Scientist: The binder covers a largely helical surface of a tyrosine recombinase domain from Hyphomicrobiales, where charged side chains mingle with nonpolar patches.

The target sequence is MFKAVERAHRLGLGPVFGEMRIGGDVQGQRTAFPAAWVQDKLLAEDALDGLNDEARRLVYLIAETGLRLSEAANLTAATIRLDDPVPHVRVRADSRRMKTEQSARDVPLVGVALLAMRAQPDGFPRYRDKAPQLSALVNKVLRGRDLLPGPGYSLYSLRHTFEDRLTAVEAPEKVMAALMGHKYHRPRYGAGPSLAQKQDWLQRIAFGSPARV

The starting design, a 64-residue minibinder with two helices, is QPPPRLTDDEREELKSDAMYYAGSAAEAREAARRTGDPEARRRHERRHRIYDRFRQRAEEALRQ

Co-folded model of the target and the binder:
Amino acid sequence: MFKAVERAHRLGLGPVFGEMRIGGDVQGQRTAFPAAWVQDKLLAEDALDGLNDEARRLVYLIAETGLRLSEAANLTAATIRLDDPVPHVRVRADSRRMKTEQSARDVPLVGVALLAMRAQPDGFPRYRDKAPQLSALVNKVLRGRDLLPGPGYSLYSLRHTFEDRLTAVEAPEKVMAALMGHKYHRPRYGAGPSLAQKQDWLQRIAFGSPARV
Amino acid sequence: QPPPRLTDDEREELKSDAMYYAGSAAEAREAARRTGDPEARRRHERRHRIYDRFRQRAEEALRQ
């Protein structure tokens, strides 16, 4: 499932093969949920009842952290830092792989992501090393419950919604790069943004949480 | 030291990121061209620069 959605995006075909518009149709090349869709549809009280608790909480986590699926699915008790003055998760190179030079980062937990991690302090054993299975399950449920705005949208689109929301509040590029795991040329000569600085920016874009997380 | 090889899933995620950044940069450039408000133009030009840099990094990572 996840690979099929990524393949459509890779070809620039947009939501459905044969319906692609060519030549820079921004809507057809980018699938990021509108923020109101996330708040009013995905985070509605019963919206995600088709998912088990871990999968639901992974949706909540990704919505407010922008983590890649494997990054979220592979968090452990050692990398979930609820005991810090700024609760956060530590994205670190797995002993198996390092994705890019600058993937390692600390991401604060706010809103529904904080509540989700409090309910999952030891991570997500159902989905450890199973990001494709997580993607397939979640995307099937989202489609079946009419929670996708159209073709081409997927669980991974929440990462892009997170990026849209950061640019909408004019987060500095260095903050965005630190949160998304992107190389930033200047951090090598000074400290990157602190956990508290990152938390401040994330609080500005936090969603309202459903009662049950 | 050579960089680690990307898995198929990691490669597909980077392709999705590159497409998203390219589309977002194009949208920002067009919004900057359309607006008559100088402050809105500055915001869109800034968005364009950020997304374009992130696109370049995703594409660089894909060349491994």

What kind of evidence do we have?

Colleague: Every structure and outcome here is computed, and none is measured.

Scientist: The first trial is R43N, in the binder's second helix, where the arginine rests against target E170. What happens?

Colleague: Predicted binding is essentially unchanged. Asparagine keeps that contact and adds a hydrogen bond to E170, so the positive charge seems dispensable. The starting design remains the baseline.

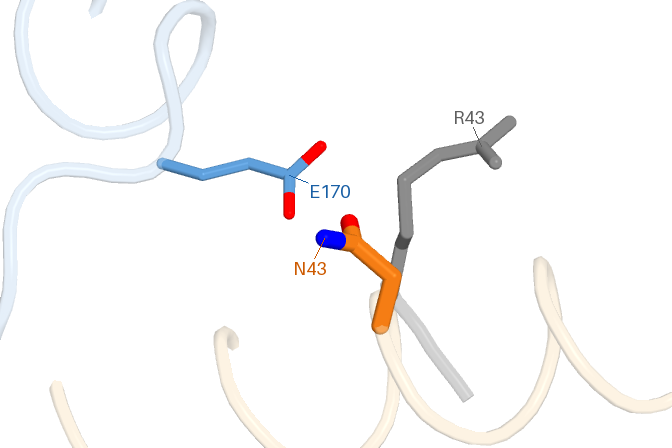
R43N beside target E170, with the old side chain in gray, the new one in orange and target residues in blue. Here and below, any dashes link polar atoms that lie close in one sampled model; a bond that most other predictions lack is treated as absent in the text.

Scientist: What about E12K with S24W, in the first helix? E12 has no stable contact, while S24 hydrogen bonds to target R30.

Colleague: The pair underperforms in silico. K12 finds no partner, tryptophan only grazes R30, and the binder shifts, losing hydrogen bonds to target H160. The bulky ring may fit poorly, but either substitution could be responsible.

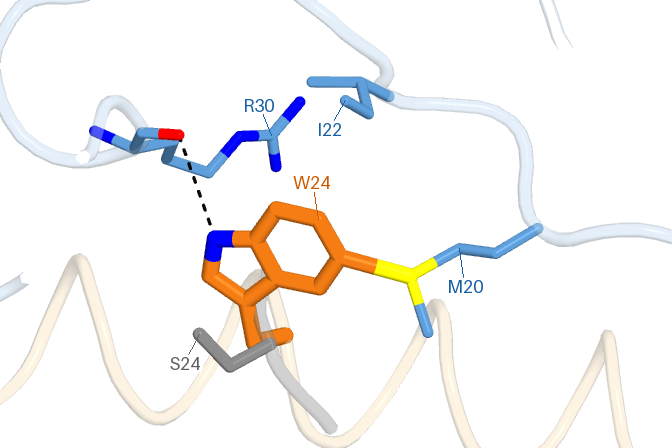
S24W with target M20, I22 and R30.

Scientist: And K15I with R43S? K15 has no lasting hold on the target, and R43 lies against its E170.

Colleague: They perform on a par with the baseline in silico. I15 stays unengaged and serine hardly reaches E170, again suggesting that binder position 43 contributes little.

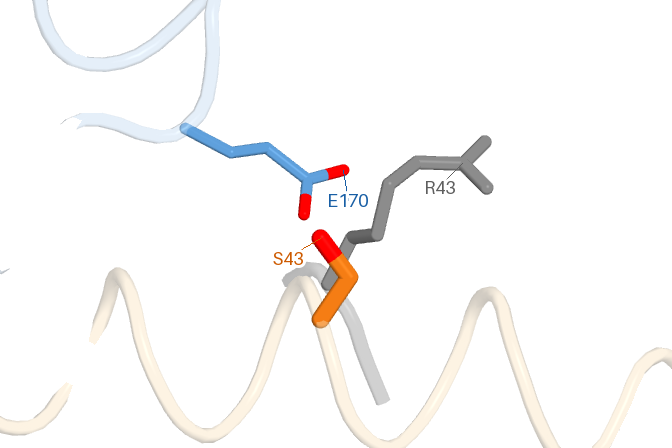
R43S near target E170.

Scientist: P4E changes the binder's opening loop, where proline leans on target M98. How does it fare?

Colleague: Predicted stability stays about level. Glutamate forms a salt bridge with target R97, perhaps just compensating for the lost packing.

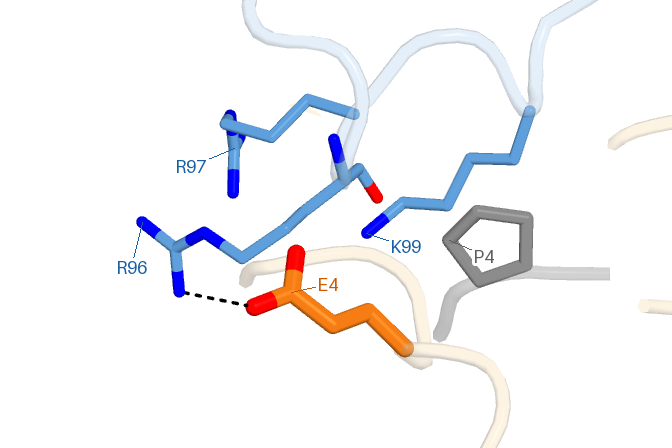
P4E with target R96, R97 and K99, the old binder overlaid on the new pose.

Scientist: Consider K15E with S16E. K15 is unengaged, while S16 touches target Y156 and hydrogen bonds to H160.

Colleague: This pair is predicted to strengthen binding and becomes the baseline. E16 keeps the Y156 contact and forms a salt bridge with target R30. As the binder shifts, its E13 gains hydrogen bonds to target S70 and the backbones of L69 and S70. E15 has no steady partner here. Added negative charge plausibly suits the nearby arginines, though neither substitution can take sole credit.

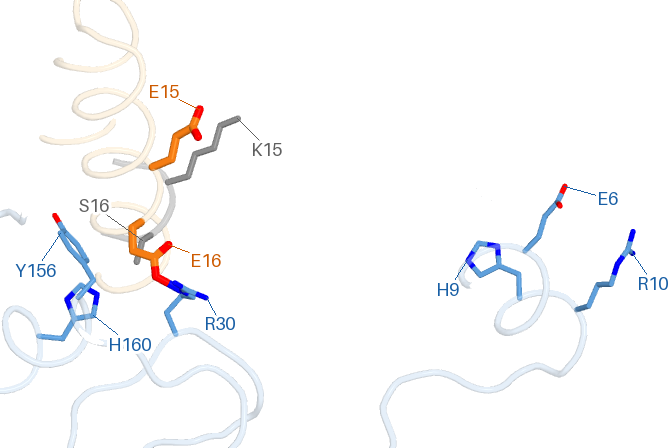
S16E and K15E with target E6, H9, R10, R30, Y156 and H160.

Scientist: On that baseline, what do E10F and E60F do? E10 only brushes target S70, and E60 brushes H185.

Colleague: They leave predicted binding much as it was. F10 settles against target R68 and F60 skims Q102, apparently too little to reward the added rings.

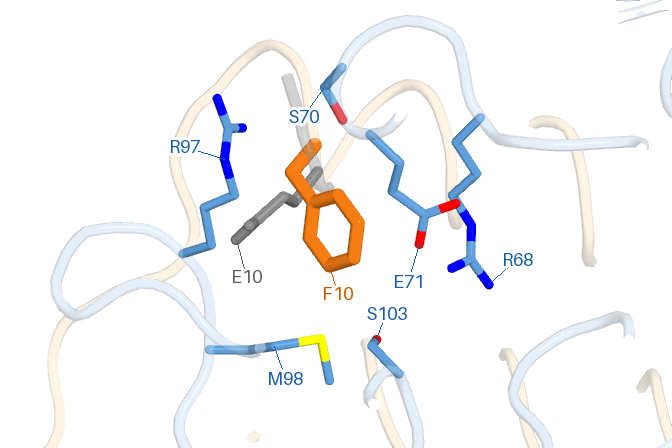
E10F with target R68, S70, E71, R97, M98 and S103.

Scientist: Next comes Y20R with E27H. Binder Y20 lies against target H160, hydrogen bonding to its backbone and to D164. Binder E27 scarcely meets target Q27.

Colleague: The combination is predicted to destabilize the complex. R20 contacts target Y156 and H160 without the tyrosine's hydrogen bonds, while H27 meets R30. Binder E13 also loses its bonds to the L69 and S70 backbones. Losing the tyrosine is a plausible cause, though this trial cannot isolate it.

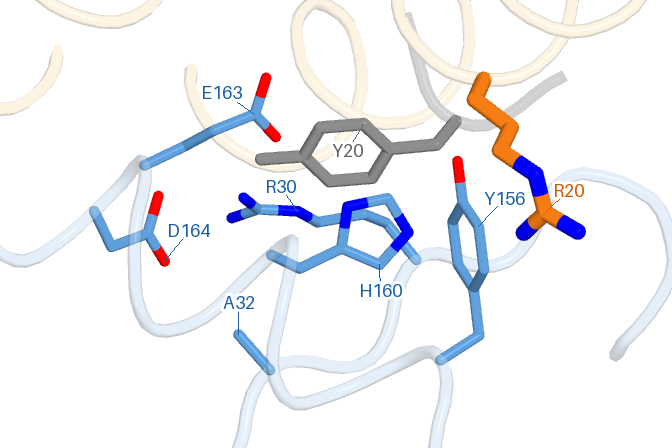
Y20R with target R30, A32, Y156, H160, E163 and D164.

Scientist: How about R47H, where the second-helix arginine just grazes target T167?

Colleague: It comes out roughly even in silico. Histidine sits more closely against T167 and binder R46 gains a salt bridge to target E170, but binder Y51 loses its hydrogen bond to target D164. These changes may cancel.

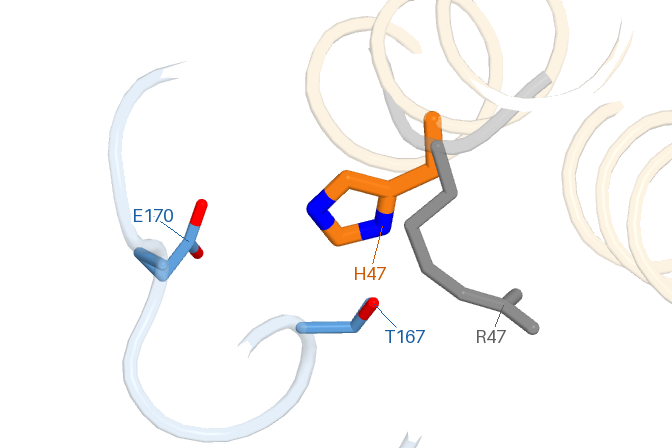
R47H with target T167 and E170.

Scientist: Take E13R with Y21F. E13 nestles against target R68, S70 and Y156, with hydrogen bonds to L69, S70 and Y156. Y21 touches and hydrogen bonds to target E163 and H182.

Colleague: Together they are predicted to weaken binding greatly. The binder adopts a different pose, with R13 barely reaching target D25 and F21 against target M20. Reversing a charge and removing a hydroxyl disturb both polar attachments, so either could explain the move.

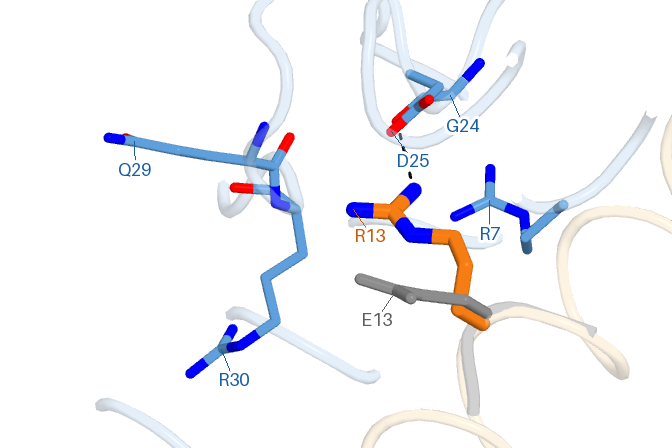
E13R with target R7, G24, D25, Q29 and R30, the old binder overlaid on the new pose.

Scientist: What of Y51H with F54W, in the second helix? Y51 hydrogen bonds to target D164 and rests on T167, while F54 covers M176, A177 and H182.

Colleague: Predicted stability hardly moves. Tryptophan keeps those contacts and extends to target E163 and M180, so there seems to be room for a larger ring. H51 hydrogen bonds to E163 while binder Y21 loses its bond there, possibly an even exchange.

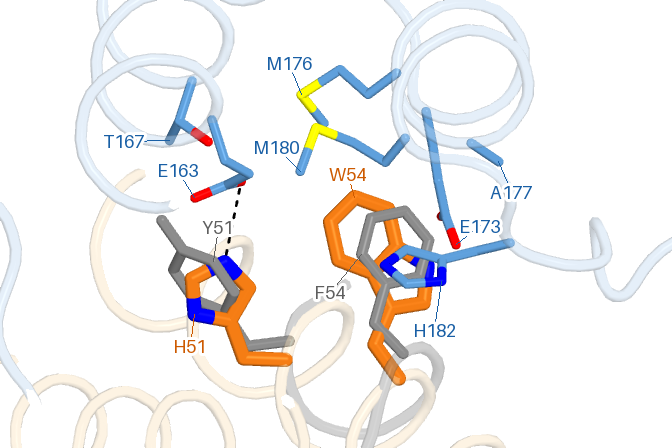
F54W and Y51H with target E163, T167, E173, M176, A177, M180 and H182.

Scientist: P4R and A61R sit near the binder's ends, where P4 now skims target R97 and A61 skims Q102. What is the result?

Colleague: The design matches the baseline in silico, more or less. R4 remains marginal. R61 hydrogen bonds to target Q102 and S103 but approaches the positive R68, which may offset the gain.

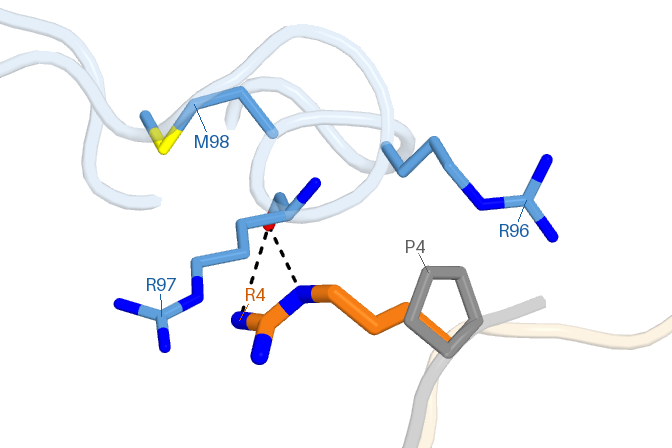
P4R with target R96, R97 and M98, the old binder overlaid on the new pose.

Scientist: And P3E with R46D? P3 has no regular partner, while R46 lies along target E170 and hydrogen bonds to the A171 backbone.

Colleague: No clear change in binding is predicted. E3 brushes target M98 and D46 loses touch with the target, suggesting that the arginine's contacts are expendable.

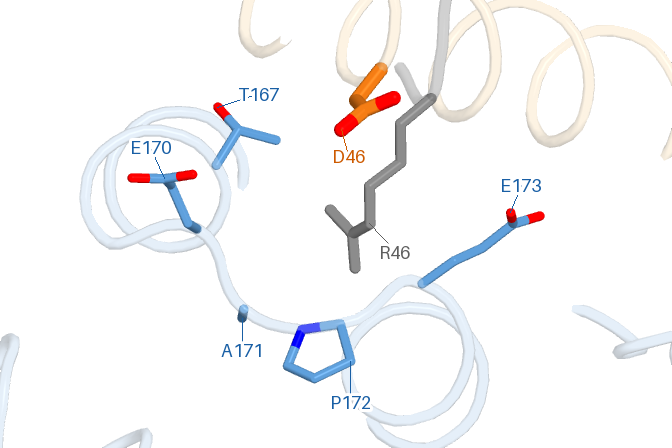
R46D with target T167, E170, A171, P172 and E173.

Scientist: M19A shortens a first-helix side chain that leans on target R30. What follows?

Colleague: It is predicted to stabilize the complex, and it joins K15E and S16E in the baseline. Alanine still touches R30. Binder Y20 gains contact with target T31 while losing its bond to the H160 backbone, and binder Y51 gains hydrogen bonds to the target's E163 and D164 backbones. Less bulk may let the neighboring residues seat better.

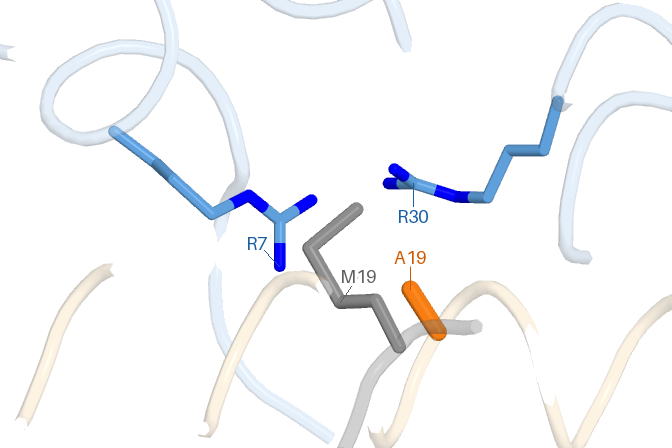
M19A with target R7 and R30.

Scientist: What does E13R do alone? The glutamate still sits among target R68, L69, S70 and Y156, hydrogen bonded as before.

Colleague: It underperforms by a wide margin in silico. Arginine finds no stable contact, and binder E16 loses its links to target R30 and H160. A site offering backbone amides and a serine hydroxyl beside positive R68 probably needs a hydrogen bond acceptor. This substitution could account for the earlier paired result without Y21F.

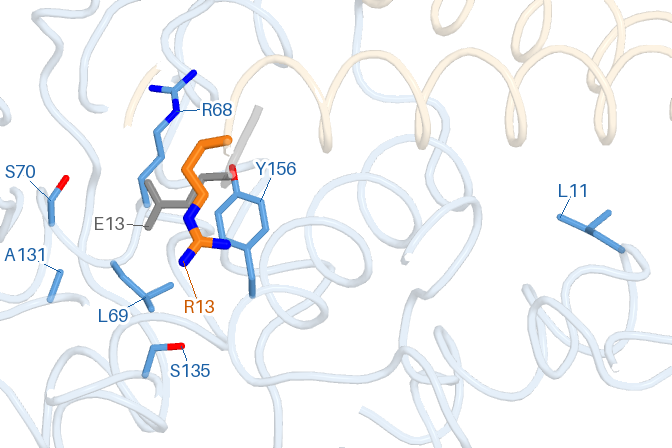
E13R with target L11, R68, L69, S70, A131, S135 and Y156.

Scientist: Now Y20L. The tyrosine touches target R30, T31 and H160 and hydrogen bonds to D164.

Colleague: Leucine is predicted to destabilize the complex severely. It contacts target R30, Y156 and H160 but cannot hydrogen bond to D164, and binder E16 loses its bond to H160. Arginine also missed D164, so tyrosine's combination of a flat ring and a terminal hydroxyl likely matters.

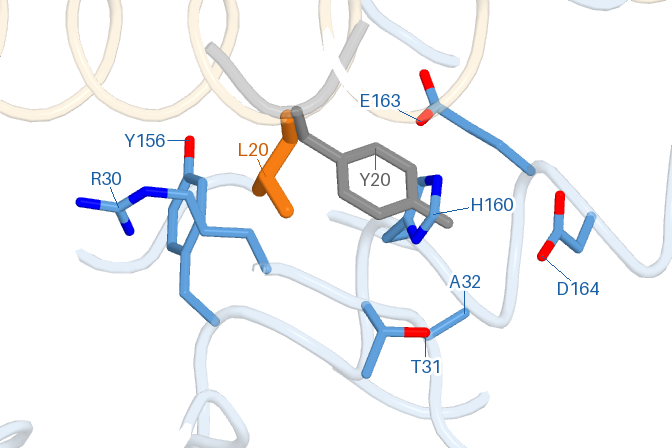
Y20L with target R30, T31, A32, Y156, H160, E163 and D164.

Scientist: How does F54L fare, given that the phenylalanine covers target M176, A177 and H182?

Colleague: It is predicted to weaken binding. Leucine retains only H182, and the binder shifts, loosening some of its E13 contacts. Since tryptophan was tolerated alongside Y51H, this patch appears to need a broad side chain.

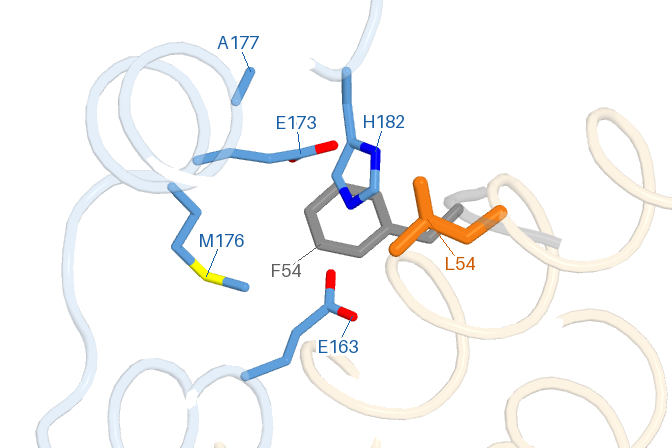
F54L with target E163, E173, M176, A177 and H182.

Scientist: Then D9M, early in the first helix? The aspartate forms a salt bridge with target R10 and touches P132.

Colleague: Predicted binding stays about the same. Methionine rests on target L69, A131 and P132, while binder E16 loses its salt bridge to target R30. Nonpolar packing may make up for the lost charge pairing.

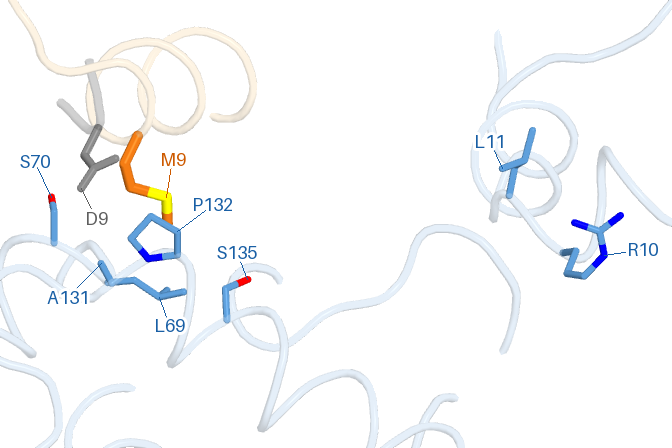
D9M with target R10, L11, L69, S70, A131, P132 and S135.

Scientist: What about A19D with Y21E? A19 touches target R30, and Y21 rests on and hydrogen bonds to target E163 and H182.

Colleague: The pair is predicted to weaken binding sharply. The binder takes a different pose, with D19 forming a salt bridge to target R97 and touching P132, and E21 making no steady contact. Glutamate would plausibly be repelled by target E163, but A19D may contribute too.

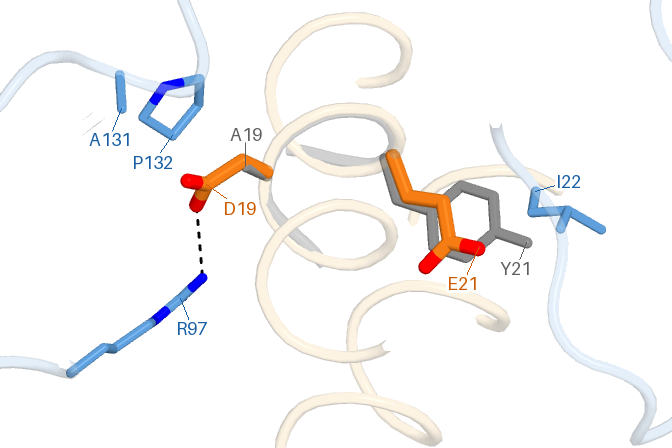
A19D and Y21E with target I22, R97, A131 and P132, the old binder overlaid on the new pose.

Scientist: Which design comes out best overall?

Colleague: The one carrying K15E, S16E and M19A, which outperforms the start in silico and has a confidently predicted interface.

Its sequence is QPPPRLTDDEREELEEDAAYYAGSAAEAREAARRTGDPEARRRHERRHRIYDRFRQRAEEALRQ

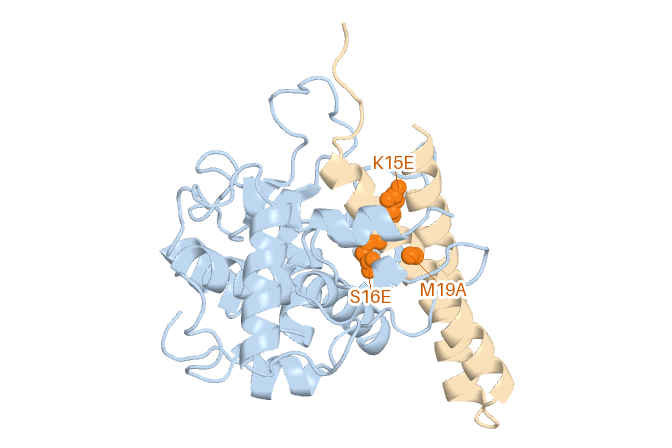
The whole final complex, with the target in pale blue, the binder in pale orange and side chains that differ from the start as orange spheres.

Scientist: So what does this target want from a binder?

Colleague: The predictions favor an acidic first helix, with E13 hydrogen bonding to target L69 and S70, and with E15 and E16, introduced together, facing target R7 and R30. Binder D17 pairs with target R68 and R159, though no trial tests it. They favor small alanine over methionine at binder position 19, tyrosine at 20 to reach target D164, and an aromatic ring at 54 over target M176, A177 and H182. Binder Y21 is sensible to keep beside target E163 and H182, although it is never changed alone.

The binder's ends and positions 9, 43, 46 and 47 tolerate the substitutions tried, with no clear predicted gain. The changes to avoid are arginine at 13, loss of the tyrosine at 20 and a smaller side chain such as leucine at 54.